Side-chain changes in a nanobody against a DUF4864 protein

The surface covered by this nanobody lay across helices and neighbouring strands of a DUF4864 domain-containing protein from Paracoccaceae. The helices presented aliphatic and aromatic side chains among polar ones, and the strands offered backbone groups for hydrogen bonding.

Target sequence: MQVILRAIVLLTLMWPVQATADEAAAREVIQSQLDAFQRDDFEEAFTYASPTIKGLFGTPDRFGQMVMNGYPMIWRPSASRFGVGEPDGDAWIQRVIFEDLRGRTHVAEYTLIETDEGWQINGVTLLPNTGVGT

Starting nanobody: EVQLVESGGGVVQPGGSLRLSCAASGFTLSSYFSLWYRQAAGIERELIAVIFEGGNTFYVDSVKGRFTISRDNSENTMYLQMNSLRAEDTGLYYCATHNPSSRRDNFVWGQGTLVTVSS

Folding the sequences together gives this model.
Amino acid sequence: MQVILRAIVLLTLMWPVQATADEAAAREVIQSQLDAFQRDDFEEAFTYASPTIKGLFGTPDRFGQMVMNGYPMIWRPSASRFGVGEPDGDAWIQRVIFEDLRGRTHVAEYTLIETDEGWQINGVTLLPNTGVGT
Amino acid sequence: EVQLVESGGGVVQPGGSLRLSCAASGFTLSSYFSLWYRQAAGIERELIAVIFEGGNTFYVDSVKGRFTISRDNSENTMYLQMNSLRAEDTGLYYCATHNPSSRRDNFVWGQGTLVTVSS
Repeated sequence: MQVILRAIVLLTLMWPVQATADEAAAREVIQSQLDAFQRDDFEEAFTYASPTIKGLFGTPDRFGQMVMNGYPMIWRPSASRFGVGEPDGDAWIQRVIFEDLRGRTHVAEYTLIETDEGWQINGVTLLPNTGVGT
Repeated sequence: EVQLVESGGGVVQPGGSLRLSCAASGFTLSSYFSLWYRQAAGIERELIAVIFEGGNTFYVDSVKGRFTISRDNSENTMYLQMNSLRAEDTGLYYCATHNPSSRRDNFVWGQGTLVTVSS
């Protein structure tokens, strides 16, 4: 009986360990890019983008201009915190909650893919604000 | 099912104007940021303009002040108004948006519409 209980515990721990490792890696990449934005280091911030995103914007300076114009709540939030993360096939989907300088809350959904350069950000979508009381 | 279809290309003289359309079907265009690109013969595709979910816009320096991107949410269509056209604006113009069918896929592209600026 004790052997069966310990085997069950080991099996349940093995599954969350892989997801926990991927979540930690995804959070580290996102946090590194956010920190680079705080310094206006768009060359570093661009390194965390996937080949597709790099191809879309071409240069770090253009990428930086895009973030500043389209996503000021990501470029200069008043606060940020990680939300729900989950796998989606080979990708990792990570929500990040931002507060902008006007006190509004934004939920961003990051899609990360694993490449030869490590985990990279392949897209960010702002989720619709459906909250009550905002 | 998810599609972007460009239209409005044609032949125009230098200094002329064209309005390109990008009609979306199968998804709500305003839920995603959308882009216009152009590609001249023998060169890589060039980003020219972006409209974000919130309606903010961005332009590359070569078109700023001449081109205007806009979106009509009731028509699920975005536009590129091109004024003061120059020979170097000749190319195939594509619209693109984030792929709404997959959280991990990249972007959906239209097939392109040709703009020729020649005297």

Every structure and outcome here reflects a computational prediction of the interface, not a laboratory measurement. Residues are numbered sequentially along each chain, not by an antibody scheme, and CDR1 to CDR3 are the nanobody's binding loops.

1. Arg103→Asn, in the binder's CDR3, made predicted binding stronger than at the start. Arginine had rested on target Ile93 and formed a salt bridge with Glu109. Asparagine instead touched target Ala91, hydrogen-bonded to the backbone of Asp88 and used its own backbone to bond to Asn122, while binder Arg104 gained contacts with target Ile113 and Glu114. The shorter residue may have let the loop settle more comfortably. This design became the current lead.

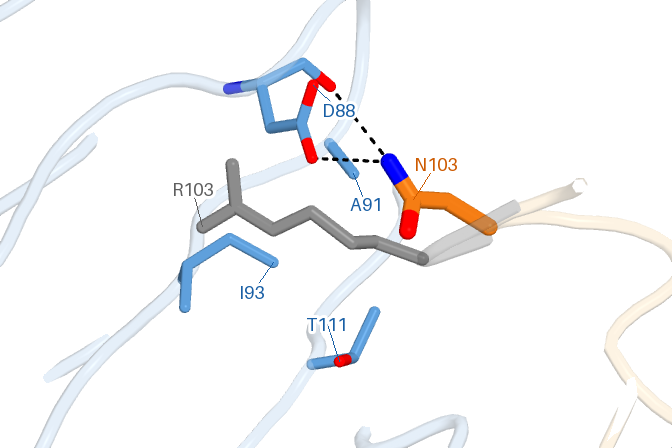
Arg103→Asn, with the old binder laid onto the new pose, the old side chain gray, the new one orange, and target Asp88, Ala91, Ile93 and Thr111 blue. Dashes in these pictures mark polar contacts in a single prediction; some don't hold up in repeat predictions, and the text doesn't count them.

2. With Asn106→Thr, also in CDR3, predicted binding was much weaker. Asparagine had hydrogen-bonded to the side chain and backbone of target Asn122. Threonine made no lasting contact, and binder Arg104 lost its new partners. The missing bonds need not have been the cause, since threonine branches close to the backbone and may have distorted the loop. Asn106 stayed.

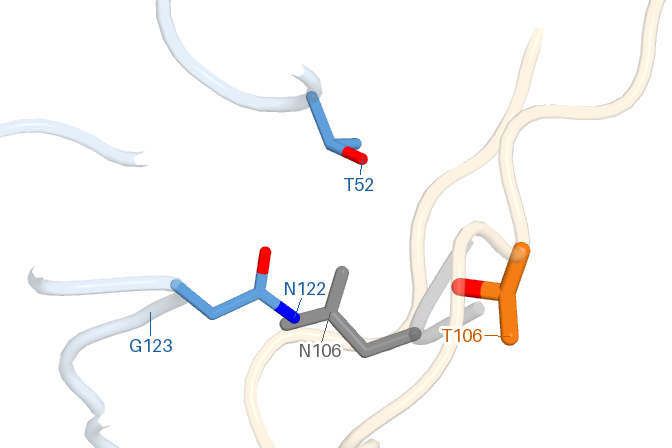
Asn106→Thr beside target Thr52, Asn122 and Gly123.

3. In CDR2, Glu53→Phe was predicted to destabilize the complex greatly and was dropped. Glutamate had lain against target Tyr71, hydrogen-bonding to it and to the backbone of Leu126. Phenylalanine merely leaned on Leu126. A nonpolar ring cannot stand in for a charged hydrogen-bond acceptor, which probably left these polar target groups poorly satisfied.

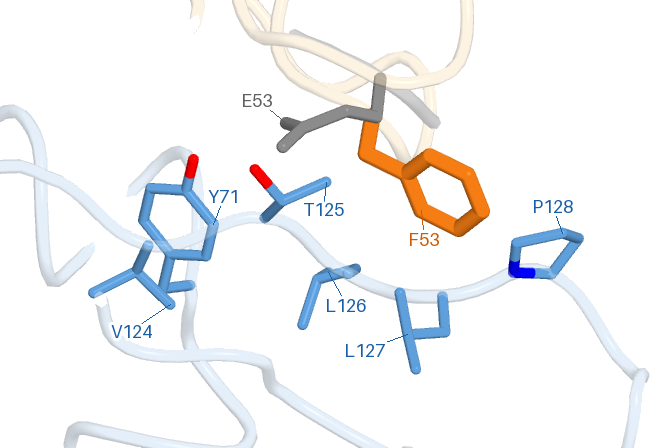
Glu53→Phe with target Tyr71 and the stretch from Val124 to Pro128.

4. Next door, Gly54→Ile gave stronger predicted binding. Glycine, which lacks a side chain, had made no consistent contact, whereas isoleucine reached target Gly70 and Pro72. The gain plausibly came from covering more of the target with a nonpolar group, and the change joined the current lead.

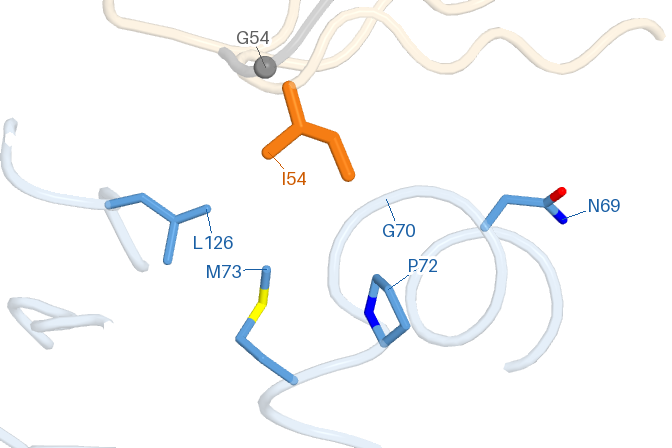
Gly54→Ile near target Asn69, Gly70, Pro72, Met73 and Leu126.

5. Phe52→Thr in CDR2 and Phe107→Val in CDR3 were together predicted to stabilize the complex. Binder Thr52 kept the old ring's contacts with target Gly70 and Tyr71 but gave up Met66 and Asn69. Val107 stayed on target Leu56 and left target Thr52. Elsewhere, binder Leu35 and Leu47 met target Phe57 and binder Glu53 settled against Leu126, although binder Asn56 and Asn103 lost hydrogen bonds to the target backbone. Smaller side chains may have allowed a closer fit, but neither change was tested alone. Both were carried forward.

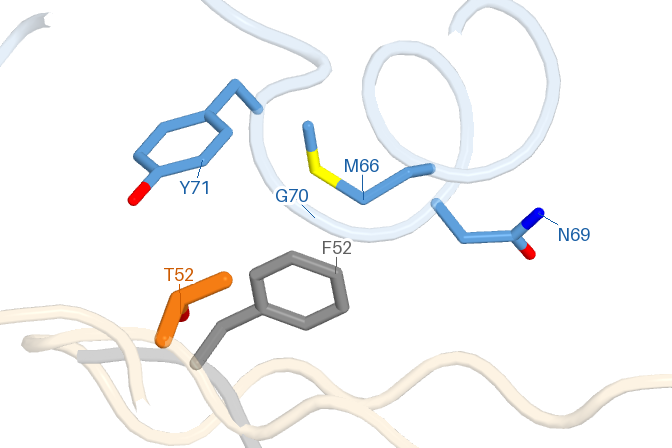
Phe52→Thr facing target Met66, Asn69, Gly70 and Tyr71.

6. Ser31→Lys, in CDR1, left predicted binding about the same. Serine had only grazed target Thr125, and lysine did no more, so the added positive charge apparently found no partner. The current lead was retained.

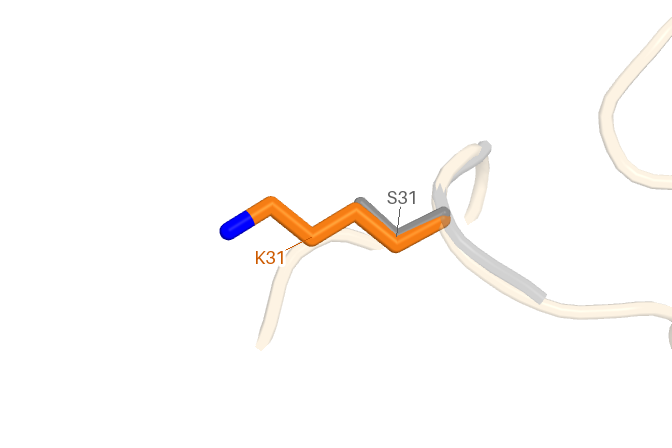
Ser31→Lys, with no target residue near enough to draw.

7. Ser31→Phe made no appreciable difference to predicted binding and was not kept. Like serine, the ring just brushed target Thr125. A large hydrophobic group generally helps only when it has a surface to bury itself against, and none seemed within reach.

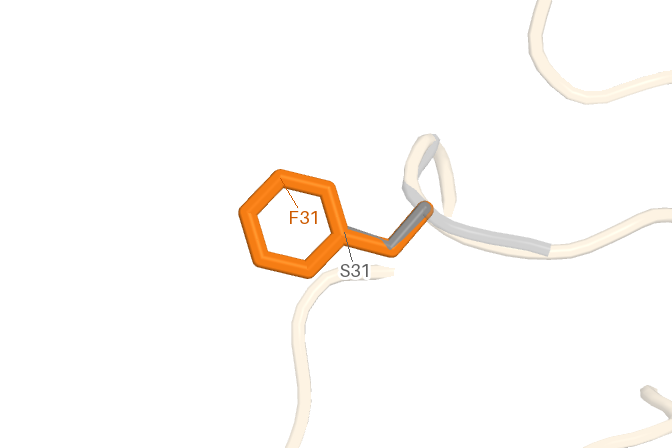
Ser31→Phe, with the target too distant to be shown.

8. Predicted binding became far weaker with Glu53→Asn in CDR2. Glutamate's hydrogen bonds to target Tyr71 and Leu126 gave way to faint contact with those residues and Thr125. Binder Phe33 also shifted from target Leu56 and Phe57 to Tyr71, and binder Val50 left Met66. Asparagine is polar but shorter and neutral, suggesting that reach, charge or both mattered. Glutamate remained.

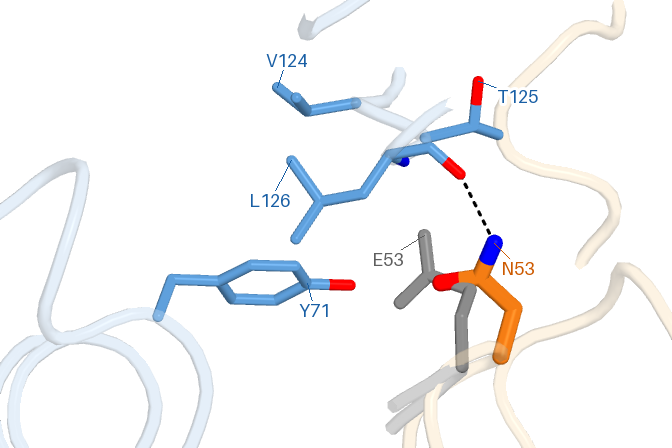
Glu53→Asn among target Tyr71, Val124, Thr125 and Leu126.

9. Phe58→Leu, in CDR2, was predicted neither to stabilize nor to destabilize the complex noticeably. The ring had spanned target Arg62, Gln65, Met66 and Asn69. Leucine held only Gln65 and Met66, while binder Phe33 picked up Met66. A smaller hydrophobic residue seemed adequate on this helical patch, but the current lead kept phenylalanine.

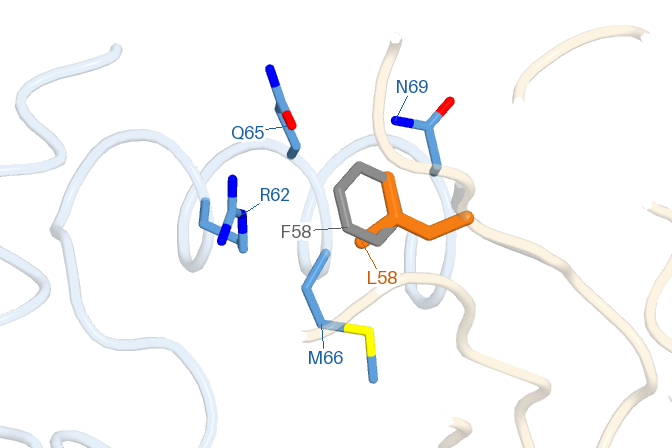
Phe58→Leu against target Arg62, Gln65, Met66 and Asn69.

10. The CDR1 change Tyr32→His weakened predicted binding and was set aside. Tyrosine had only skimmed target Thr125, and histidine had no regular partner, so direct contacts explained little. The effect may have passed through neighbours: among other shifts, binder Phe33 exchanged target Leu56 for Tyr71, and binder Val50 and Thr52 lost Met66 and Gly70, respectively.

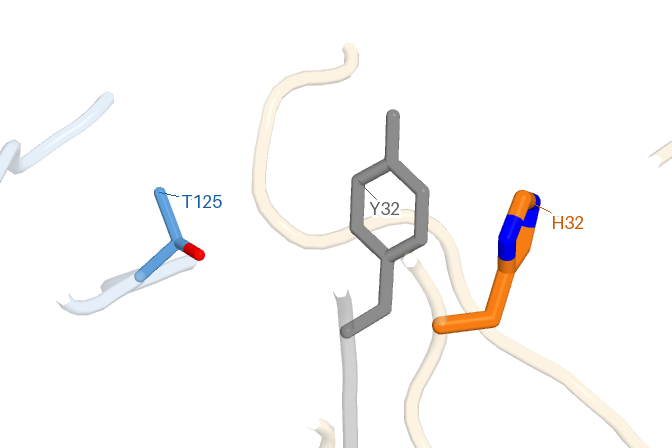
Tyr32→His near target Thr125.

11. With Ser31→Asp in CDR1, predicted binding was essentially unchanged, and serine stayed. Aspartate made the same marginal contact with target Thr125, and binder His98 lost target Ile53 at no evident cost. Position 31 had now tolerated positive, aromatic and negative side chains, as expected at the rim of an interface.

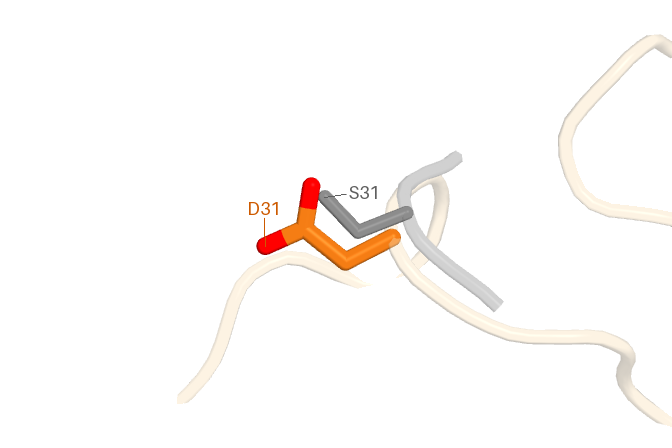
Ser31→Asp, with no target residue in drawing range.

12. Asn106→His, in CDR3, roughly matched the current lead in predicted binding and was not adopted. Histidine preserved the hydrogen bond to target Asn122, while binder His98 moved from target Ile53 to target Thr52. Like asparagine, histidine is unbranched at its first side-chain carbon, so the loop may have accommodated it more easily than threonine.

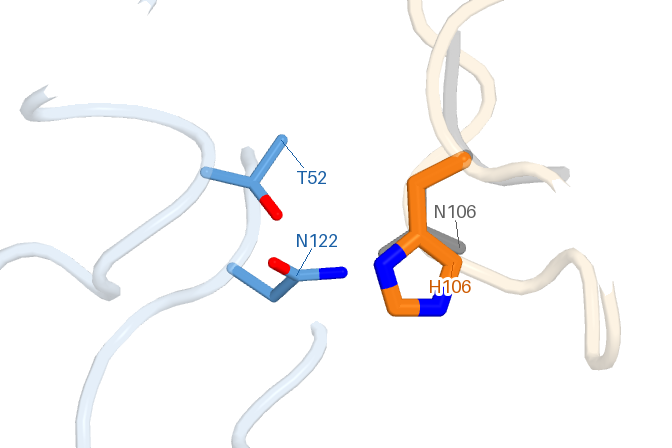
Asn106→His alongside target Thr52 and Asn122.

13. Glu53→His, in CDR2, was predicted to destabilize the complex severely. Histidine nevertheless kept the hydrogen bonds to target Tyr71 and the Leu126 backbone, and also touched Thr125. The surrounding packing rearranged, with binder Phe33, Leu35 and Leu47 losing target Leu56, Phe57 and Arg62, respectively. Bonding to the same partners was evidently insufficient, and glutamate's charge or shape probably mattered too. The change was discarded.

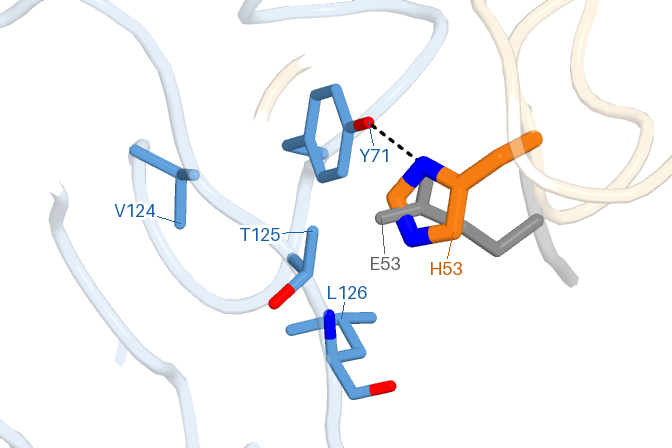
Glu53→His with target Tyr71, Val124, Thr125 and Leu126.

14. Predicted binding held about level with Asn106→Leu in CDR3, so the current lead stood. Leucine lost the bond to target Asn122, but binder Asp105 formed hydrogen bonds to target Thr52 and Asn122, perhaps compensating. A bond from position 106 thus appeared dispensable. That fitted a shape-based explanation for threonine's penalty, although threonine had been tested on an earlier lead.

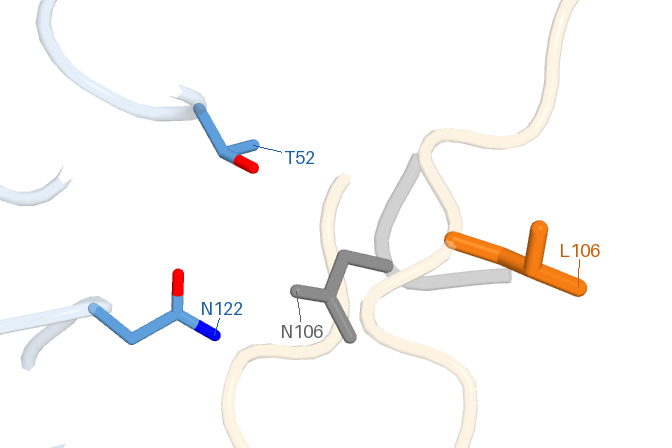
Asn106→Leu next to target Thr52 and Asn122.

15. Pro100→Tyr, also in CDR3, had little effect on predicted binding. Proline had hydrogen-bonded through its backbone to target Asn122 and rested on Gly123. Tyrosine stayed on Gly123 but bonded instead to Thr125 and the Val124 backbone. The exchange seemed even, possibly because new hydrogen bonds must repay the cost of displacing water. Proline was kept.

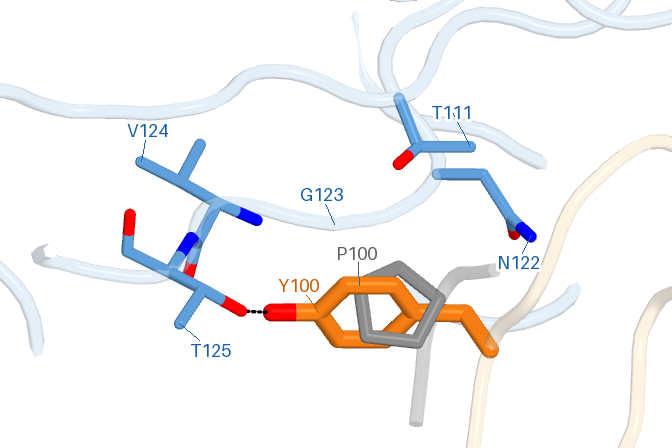
Pro100→Tyr by target Thr111 and the stretch from Asn122 to Thr125.

16. Combining Tyr32→Gly in CDR1 with Phe58→Leu in CDR2 made predicted binding weaker, and neither was kept. Glycine lost the faint contact with target Thr125, and leucine again covered only Gln65 and Met66. Among other shifts, binder Leu35 left target Phe57 and binder Pro100 lost its bond to Asn122. Since Phe58→Leu alone had been neutral, glycine was the likelier cause. Together with the histidine result at position 32, this suggested that tyrosine supported the binding loops.

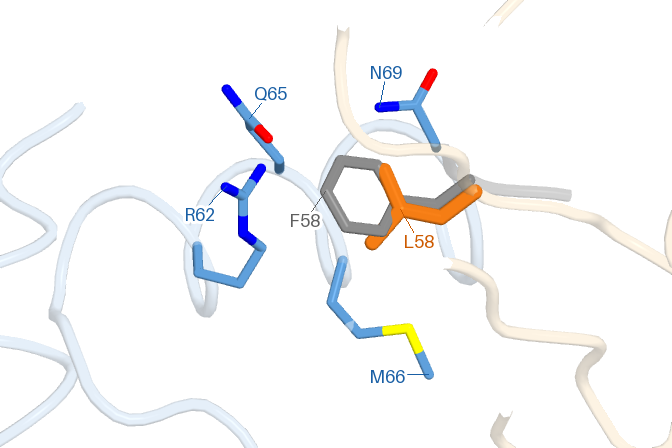
The Phe58→Leu part of the pair, with target Arg62, Gln65, Met66 and Asn69.

17. Thr57→Ile, in CDR2, led to much weaker predicted binding and was rejected. Threonine had scarcely reached target Asn69 and isoleucine made no stable contact, a difference too small to explain the result. Removing the hydroxyl may have altered the loop, since binder Phe33, Leu35 and Leu47 lost their respective contacts with target Leu56, Phe57 and Arg62.

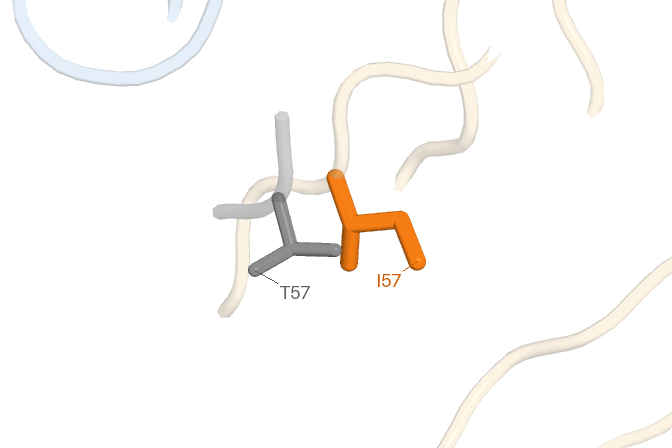
Thr57→Ile, with no target residue close enough to appear.

18. Leu35→Phe, in CDR1, was predicted to destabilize the complex sharply. Leucine had sat against target Phe57, and phenylalanine touched Leu56 as well. However, binder Phe33 lost target Leu56, Leu47 lost Arg62 and Val50 lost Met66. The larger ring probably acted as a wedge, gaining contact at its neighbours' expense. The current lead kept leucine.

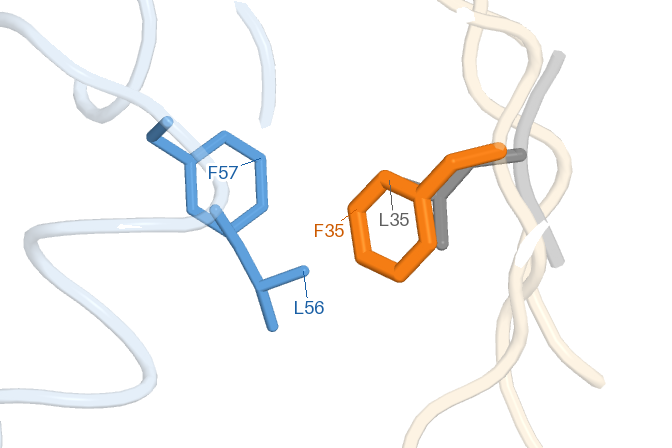
Leu35→Phe against target Leu56 and Phe57.

The best design overall was design 5, which carried Phe52→Thr, Gly54→Ile, Arg103→Asn and Phe107→Val. Its predicted binding was far stronger than that of the starting nanobody, and its interface was modelled with confidence.

Final nanobody: EVQLVESGGGVVQPGGSLRLSCAASGFTLSSYFSLWYRQAAGIERELIAVITEIGNTFYVDSVKGRFTISRDNSENTMYLQMNSLRAEDTGLYYCATHNPSSNRDNVVWGQGTLVTVSS

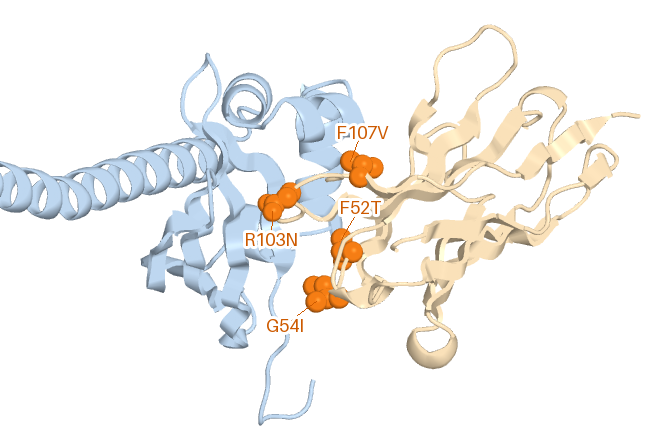
The whole final complex, with the target pale blue, the binder pale orange and the side chains that differ from the start as orange spheres.

On the target's helices, the predictions favored a closely fitted hydrophobic layer. Binder Phe33, Leu35, Tyr37, Leu47 and Val107 covered target Leu56 and Phe57, with Tyr37 also bonding to the Leu56 backbone. Binder Val50, Phe58 and Val60 covered the patch around target Arg62 and Met66. Fit seemed to count for more than bulk: leucine sufficed at binder position 58 and was much preferred to phenylalanine at 35, while threonine at 52 and valine at 107 were jointly favored over aromatic rings.

Toward the strands, the clearest preference was for binder Glu53, linking target Tyr71 to the Leu126 backbone. Beside it, nonpolar Ile54 was favored over glycine and rested on target Leu126 in the final model. In CDR3, His98, Pro100 and Asn106 hydrogen-bonded to target Asn122, though positions 100 and 106 allowed alternatives, and asparagine was preferred to arginine at 103.

Nothing tried at binder position 31 offered a gain. The predictions argued against replacing binder Glu53, enlarging Leu35 or placing threonine at 106. They also favored keeping binder Tyr32 and Thr57, which appeared to matter despite making almost no contact with the target.